# A minibinder against an archaeal MPN domain-containing protein

The starting design is a 67-residue minibinder with four helices, and it has no reliably predicted position on its target, an MPN domain-containing protein from unclassified Theionarchaea. All structures and binding effects described here come from structure prediction, and none from laboratory measurement.

Target sequence: MTQTATKLLNTFDGHLKDLFSASIEELLQVEGIEFLKACQIKAGFELVKRTASFCEEDHPFINSTDDVVTLVGPHMMYLHQEEFKVLLLDSRNRLIRYHTVSIGSLDTTLVHPRDVFRPAIAASAASIILVHNHPSGDPTPSEQDILLTRELCMCSKVVCIDILDHVIIGFTDYTSMKLRELM

Starting binder sequence: MSKKERALLKPEHYLELFKDVSPEELERGLRFNFGRARASGEKSEAEKASLDEKERVFAEVVEIKKQ

The two are predicted to dock like this:
Amino acid sequence: MTQTATKLLNTFDGHLKDLFSASIEELLQVEGIEFLKACQIKAGFELVKRTASFCEEDHPFINSTDDVVTLVGPHMMYLHQEEFKVLLLDSRNRLIRYHTVSIGSLDTTLVHPRDVFRPAIAASAASIILVHNHPSGDPTPSEQDILLTRELCMCSKVVCIDILDHVIIGFTDYTSMKLRELM
Amino acid sequence: MSKKERALLKPEHYLELFKDVSPEELERGLRFNFGRARASGEKSEAEKASLDEKERVFAEVVEIKKQ
């Protein structure tokens, strides 16, 4: 391992997730890493993240929690901040697209029902799946996650757009709120 | 329909939810959703009435947005 590679790993305490999530500015703080090298490293990490994502088509079928995790998990487990996403599905559970609702802590960024159902209506989605990550790596739902999910489910019944699940992404694990009977 | 659902089924709530959606887009999406909901399975009279009420509220929202 080169001396620069060793310094890079030491800066992030050998935690590959922290290294994969590092910004360009964070990489530049490592001795021997200049702007071009930092960009090359980020490009390499992005390629690894995309290779780890297993999606063979633009509009895959989403029939299980594992399909959700395969689609978005590798990208979301590397995030430094919470991101809340909505997967928009057609009547055959095929992905129309996904939509990022918010970036930042859910404690400081409110997810409003309008931010979820507006894109769903615009896309003519038959159903949706909610996804967010916990930067801590612990996918255990918070009380706020539970309350938000239940509020969204009440709205979904009124607009006739089913929420099939809410999946919380940790580092190596995930939680399905539907399977946990929290929605 | 639950008490909480009925409290949410008001035009002003949906006007805020969809304030940035054109009335044409909203009407198209909701017609598709309600058409699918009516076509699935056999429905009780209570279920039909619930869908009718929801559809009337959304039709009102669409008309308000066209103004």
């Amino acid at each position: 391992m080169t001396q620069t590679a060793t310094k890079l790993l030491n800066t992030f305490d050998g935690h590959l997730k922290d290294l994969f999530s590092a910004s360009i500015e964070e990489l530049l703080q490592v001795e021997g890493i200049e702007f071009l090298k930092a960009c090359q490293i980020k490009a390499g990490f992005e390629l690894v993240k995309r290779t780890a994502s297993f999606c063979e088509e633009d509009h895959p079928f989403i029939n299980s929690t594992d399909d959700v995790v395969t689609l978005v998990g590798p990208h979301m487990m590397y995030l430094h901040q919470e991101e809340f996403k909505v997967l928009l599905l057609d009547s055959r559970n095929r992905l129309i697209r996904y939509h990022t609702v918010s970036i930042g802590s859910l404690d400081t960024t409110l997810v409003h029902p309008r931010d979820v159902f507006r894109p769903a209506i615009a896309a003519s989605a038959a159903s949706i799946i909610l996804v967010h990550n916990h930067p801590s790596g612990d996918p255990t739902p918070s009380e706020q996650d539970i309350l938000l999910t239940r509020e969204l489910c009440m709205c979904s019944k009124v607009v006739c757009i089913d929420i099939l699940d809410h999946v919380i992404i940790g580092f190596t694990d995930y939680t399905s709120m539907k399977l946990r009977e929290l929605m | 329909m639950s008490k909480k659902e009925r409290a949410l089924l008001k035009p002003e709530h949906y006007l805020e939810l969809f304030k940035d959606v054109s009335p044409e887009e909203l009407e198209r999406g909701l017609r598709f959703n309600f058409g699918r909901a009516r076509a699935s399975g056999e429905k009780s009279e209570a279920e039909k009435a619930s869908l009718d009420e929801k559809e009337r509220v959304f039709a009102e929202v669409v008309e308000i947005k066209k103004q």

Each step makes one or more replacements in the best design so far and is compared with it. Residues numbered above 100 belong to the target, and all others named belong to the binder.

## The binder's first three helices

Step 1 makes the replacement E5F in helix 1, and the predicted outcome is a decline in binding. Neither the glutamate version nor the phenylalanine version has a dependable placement, so contacts cannot explain the difference. The starting design is kept.

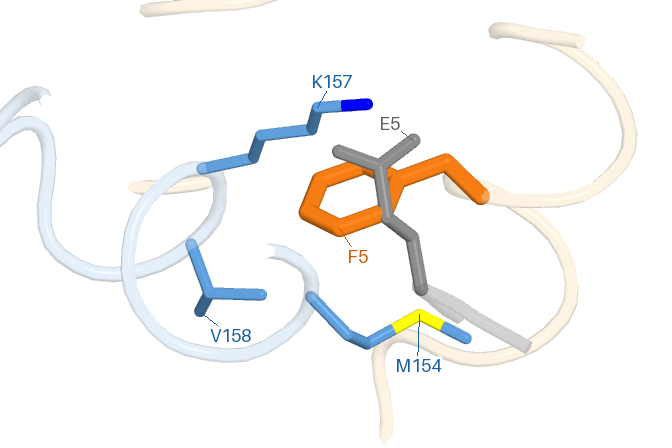
E5F is shown near target M154, K157 and V158, with the old side chain in gray, the new one in orange and target residues in blue. Throughout, dashed lines are the polar contacts of just the one model drawn; the discussion ignores those that don't recur across predictions.

In step 2, K4E, H13F and N33W together make predicted binding far stronger. The binder now takes up a defined position. E4 in helix 1 lies against target M154, and F13 in helix 2 covers C155, V158 and V159. W33 in helix 3 touches I121, S124, A125, C160 and I161 and hydrogen bonds to the backbone of A125. Aromatic rings plausibly suit this largely nonpolar surface, although no single replacement can take the credit. All three are carried forward.

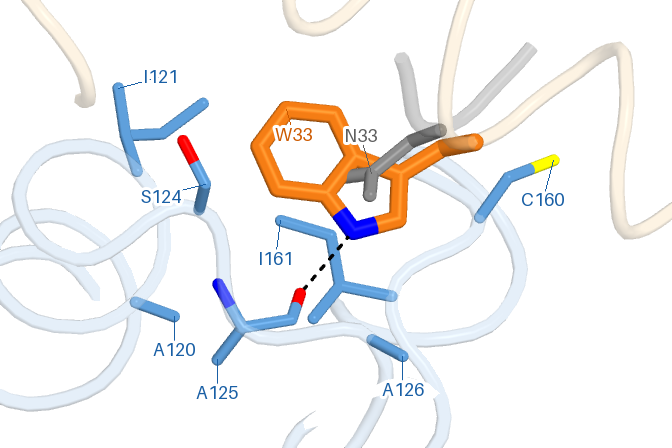
N33W is shown with target I121, S124, A125, C160 and I161.

Step 3 combines E16L, F18L, E25K and F32Y, and predicted affinity goes sharply down. Previously, E16 forms a salt bridge with target R114, loop residue F18 rests on F117, I121 and V159, E25 grazes I121 and A122, and F32 meets A126. The variant has no settled position. Losing the charge pair or shrinking the side chain at 18 could each be costly, but the effects cannot be separated. The step 2 design stays.

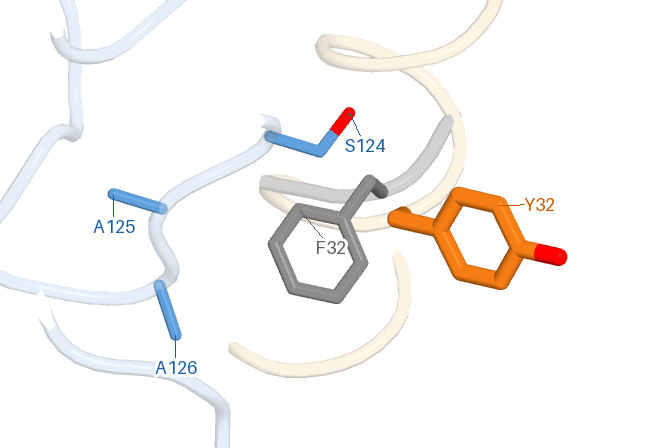
F32Y is overlaid on the earlier design's pose beside target S124, A125 and A126.

## The surface around target V158 and F117

Step 4 introduces F13Q, F18Y, L26F and K54R, which are predicted to weaken binding greatly. The model can no longer place the binder. Two replacements add polar groups where phenylalanines lie on nonpolar target residues, which may be unfavorable. The other two enlarge L26, at the edge of I121, and K54, which reaches from helix 4 to touch V158 and hydrogen bond to the K157 backbone. None is retained.

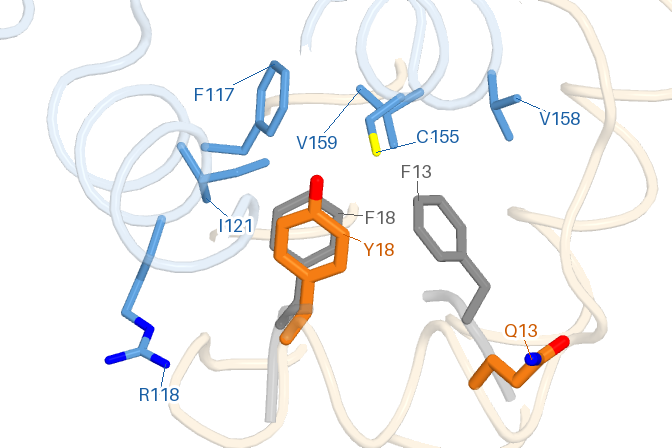
F18Y and F13Q are overlaid on the earlier design's pose with target F117, R118, I121, C155, V158 and V159.

Step 5 tests E5R, with which binding would probably be severely compromised. E5 lies along target M154, K157 and V158, whereas the arginine variant has no dependable binding mode. Putting a positive charge next to K157 is a plausible cause, since it exchanges possible attraction for repulsion. E5 stays.

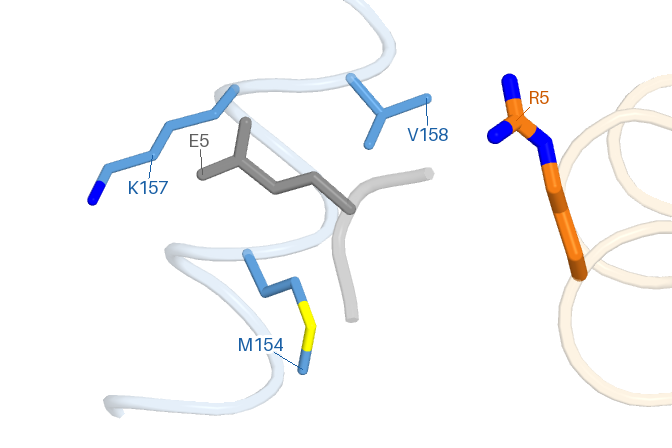
E5R is overlaid on the earlier design's pose near target M154, K157 and V158.

With E5Y, L8I and V21W in step 6, the binder is expected to bind far less tightly. Before the change, E5 and L8 both contact target M154 and V158, while loop residue V21 only brushes R118 and I121. Afterward, the placement is uncertain. The loss of the acid, the altered branching at 8 and the added bulk at 21 might each contribute. The set is discarded.

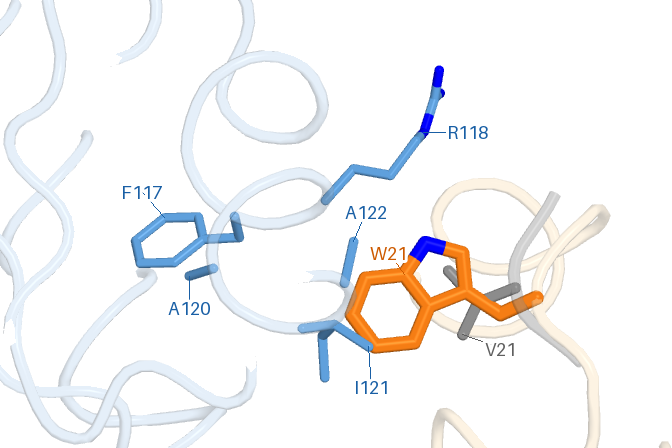
V21W is overlaid on the earlier design's pose near target F117, R118, I121 and A122.

Step 7 makes the single replacement F13N, and the predicted outcome is a steep decline. The phenyl ring spans target C155, V158 and V159, and with asparagine in its place the binder has no defined position. A short polar amide probably cannot cover this hydrophobic patch. This isolated change shows that the prediction depends heavily on position 13, and F13 is kept.

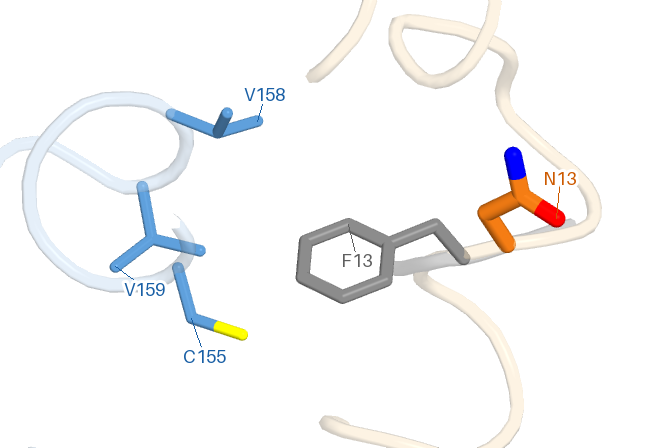
F13N is overlaid on the earlier design's pose against target C155, V158 and V159.

In step 8, F13M, F18L and F32N make predicted binding much weaker. They remove the rings that meet the target's C155 patch, F117 patch and A126, respectively, and no reliable complex results. Positions 13 and 18 remain hydrophobic, so ring size or shape may matter too, though the accompanying F32N leaves this unresolved. The phenylalanines stay.

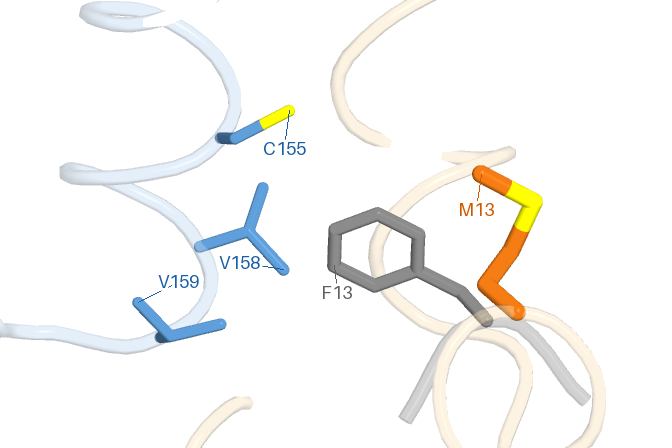
F13M is overlaid on the earlier design's pose against target C155, V158 and V159.

Step 9 combines E5V, L9E, L17F and L26Y, and predicted affinity falls a long way. In the best design so far, L17 in helix 2 fits against target P113, R114 and F117, while L9 and L26 lightly touch V158 and I121, respectively. The variant cannot be placed with confidence. Crowding at 17 and the loss of E5 are both possible causes, and all four replacements are dropped.

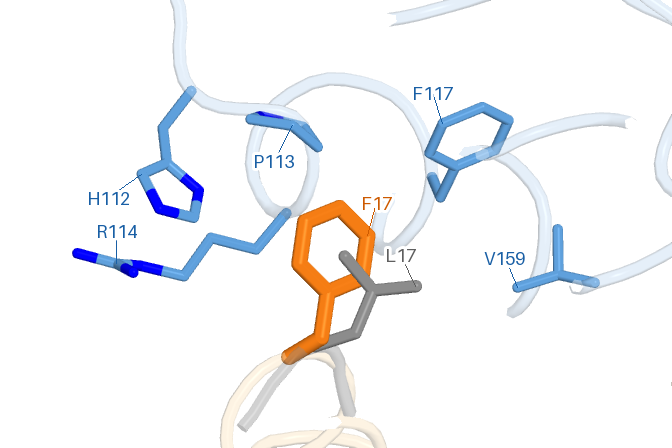
L17F is overlaid on the earlier design's pose near target P113, R114, F117 and V159.

Step 10 introduces E5G, which is predicted to weaken binding greatly. Glycine has no side chain to lay against target M154, K157 and V158, and the binding position again becomes uncertain. It also tends to destabilize helices. Together with E5R, this suggests that the glutamate itself is useful, beyond avoiding a positive charge. The step 2 design remains the best design so far.

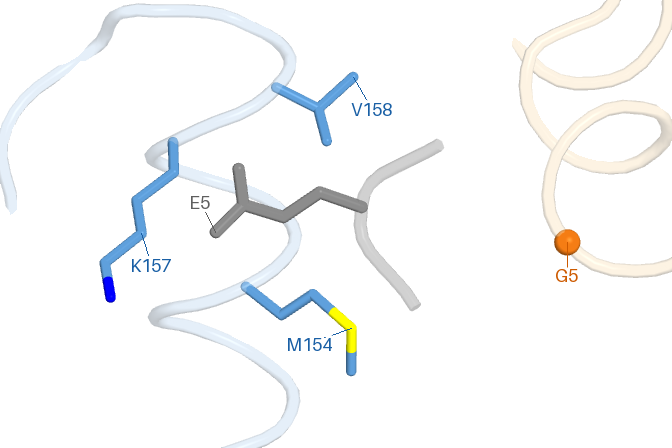
E5G is overlaid on the earlier design's pose near target M154, K157 and V158.

## Helix 3, the target loops and neighboring contacts

Step 11 tests S2T, Y14I, K19P and W33N, with which binding would probably be improved. Position 33 returns to asparagine, trading the tryptophan's broad contact and A125 hydrogen bond for a hydrogen bond to the target's V159 backbone, while still touching C160 and I161. P19 meets R114, where K19 has no lasting contact. I14 only grazes V158, giving up the tyrosine's hydrogen bond to that backbone and its contact with V159. Position 2 makes no steady contact in either form.

Elsewhere, E5 gains a salt bridge with K157, F18 reaches R118 and F58 meets V158, while E5, L8 and F13 lose contact with V158. The gain cannot be assigned to one replacement, and all four are carried forward.

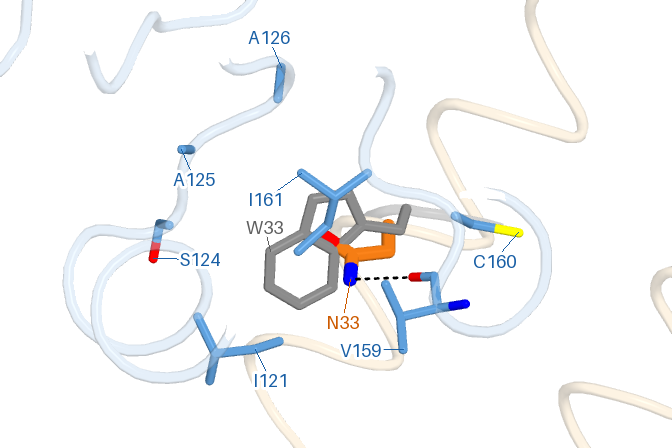
W33N is shown with target I121, A125, V159, C160 and I161.

With L17Y, E25D and N33L in step 12, the binder is expected to bind much less tightly. L17 previously contacts target P113 and R114, and E25 skims I121 and A122. The variant has no clear placement. Leucine cannot make the side-chain hydrogen bond from position 33 to V159, and tyrosine may crowd position 17, but neither cause is isolated. The step 11 design stays.

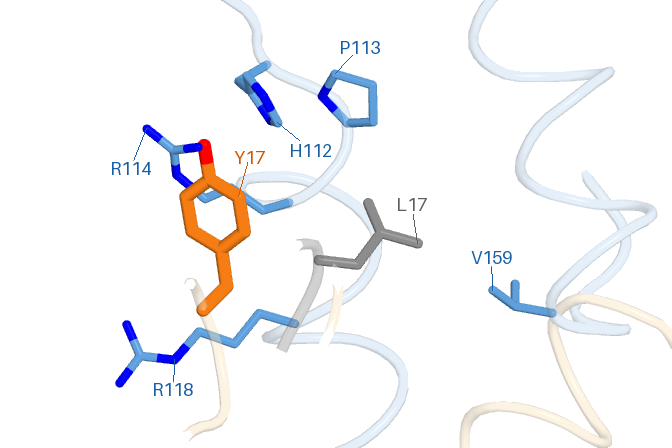
L17Y is overlaid on the earlier design's pose near target P113, R114, R118 and V159.

Step 13 makes the replacement R28Y in helix 3, and the predicted outcome is a decline. Arginine hydrogen bonds to target S124, which tyrosine scarcely reaches. N33 also loses contact with C160, although V21 gains contact with R118. The long, flexible arginine seems better able to present a donor to this loop, and it is kept.

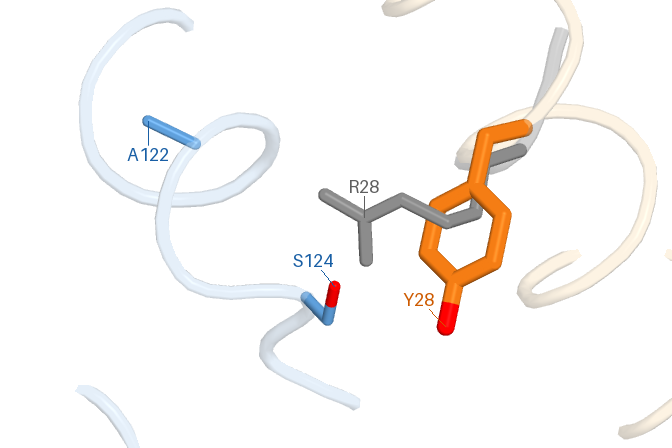
R28Y is shown beside target A122 and S124.

In step 14, N33M makes predicted binding far weaker. Methionine touches target I121 and I161 but gives up the V159 hydrogen bond and the C160 contact. F32 also leaves A126, while K54 picks up C160. Both asparagine and the earlier tryptophan can donate a hydrogen bond to the target backbone, so this position appears to need more than hydrophobic contact. N33 stays.

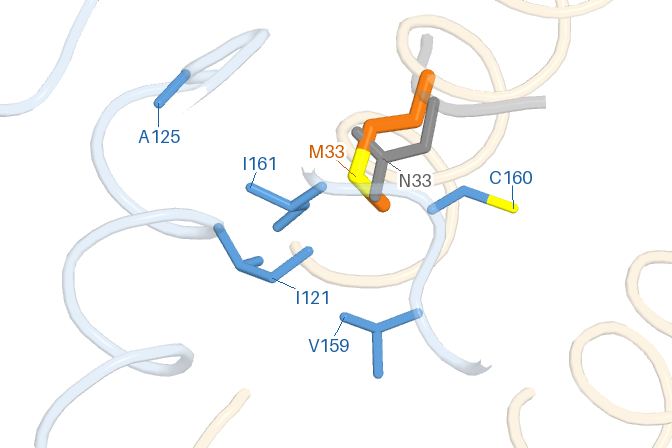
N33M is shown with target I121, V159, C160 and I161.

Step 15 introduces F34L in helix 3, and predicted affinity goes up. F34 rests on target C160, whereas L34 has no persistent target contact. M1, F13 and I14 now lie against V158, while F58 loses V158 and L17 loses R114. The local contacts do not explain the gain, though the smaller side chain may let the rest of the binder settle more favorably. F34L is carried forward.

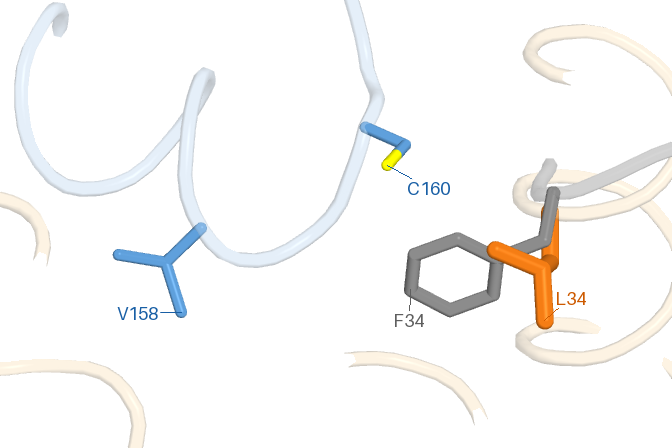
F34L is shown near target V158 and C160.

Step 16 combines E5W, V21W and N33V, which are predicted to weaken binding. Both tryptophans extend their reach: W5 adds target V158 to M154 and K157, and W21 adds I121 and A122 to R118. V33 touches I121 and I161 but loses C160 and the V159 hydrogen bond. Elsewhere, L8 meets M154, L17 regains R114 and R36 hydrogen bonds to the A125 backbone, while M1 leaves V158 and F18 leaves F117 and V159. The decline fits the earlier results at 5 and 33, without singling out either. The step 15 design stays.

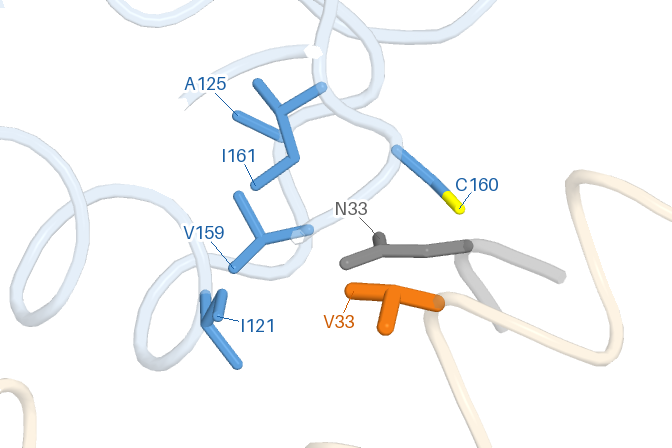
N33V is shown with target I121, V159, C160 and I161.

Step 17 tests E4V, with which binding would probably be about the same. Valine sits against target M154, which glutamate only brushes. L17 gains C155 and the P19 backbone hydrogen bonds to R118, but M1 loses V158, E5 loses M154 and R28 loses its bond to S124. These shifts may offset one another, and E4 is retained.

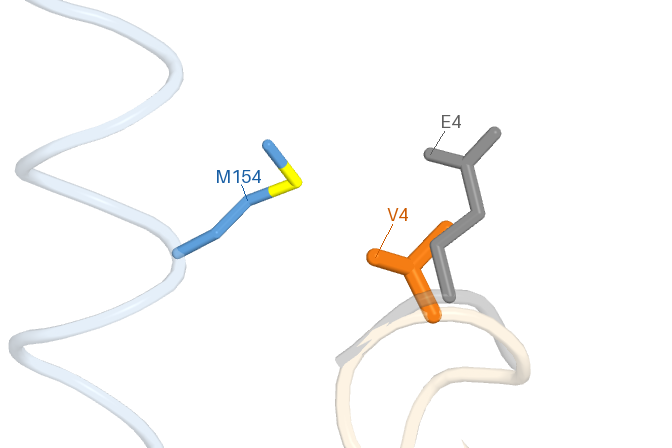
E4V is shown beside target M154.

## The interface as a whole

The best design overall comes from step 15 and carries S2T, K4E, H13F, Y14I, K19P and F34L. It has a confidently modelled interface and is predicted to bind far better than the starting design.

Final binder sequence: MTKEERALLKPEFILELFPDVSPEELERGLRFNLGRARASGEKSEAEKASLDEKERVFAEVVEIKKQ

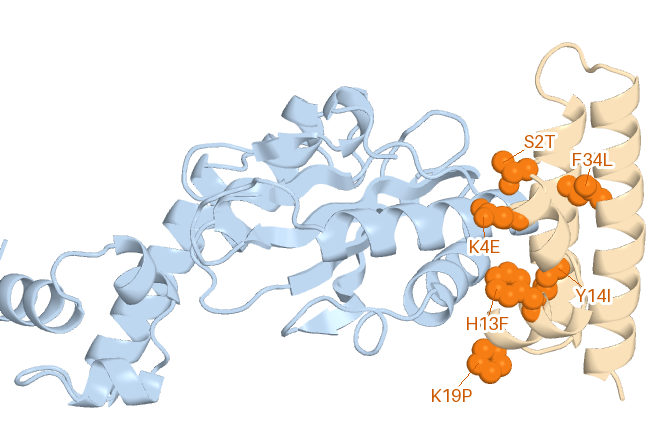
The final complex is shown with the target in pale blue, the binder in pale orange and the side chains that differ from the start as orange spheres.

The predictions favor a binder that covers the nonpolar faces of two target helices and hydrogen bonds to the adjoining loops. Single replacements support phenylalanine at 13 against C155 and V158, glutamate at 5 beside M154 and K157, and arginine at 28 reaching S124. They also support a hydrogen bond donor at 33, where asparagine meets the V159 backbone, and leucine over phenylalanine at 34. Position 4 accepts either glutamate or valine.

Other contacts carry the interface without having been tested alone. F18 spans target F117, R118, I121 and V159, flanked by L17 on P113, P19 on R114 and V21 on R118. L30 meets I121, R36 hydrogen bonds to the backbones of A126 and C160, and K54 does so to that of K157.

The predictions disfavor a positive charge or glycine at 5, a small polar side chain at 13, tyrosine at 28 and a purely hydrophobic side chain at 33. Less certainly, they argue against replacing F18 or enlarging L17. Added hydrophobic contact is not favored where it costs a hydrogen bond to the target.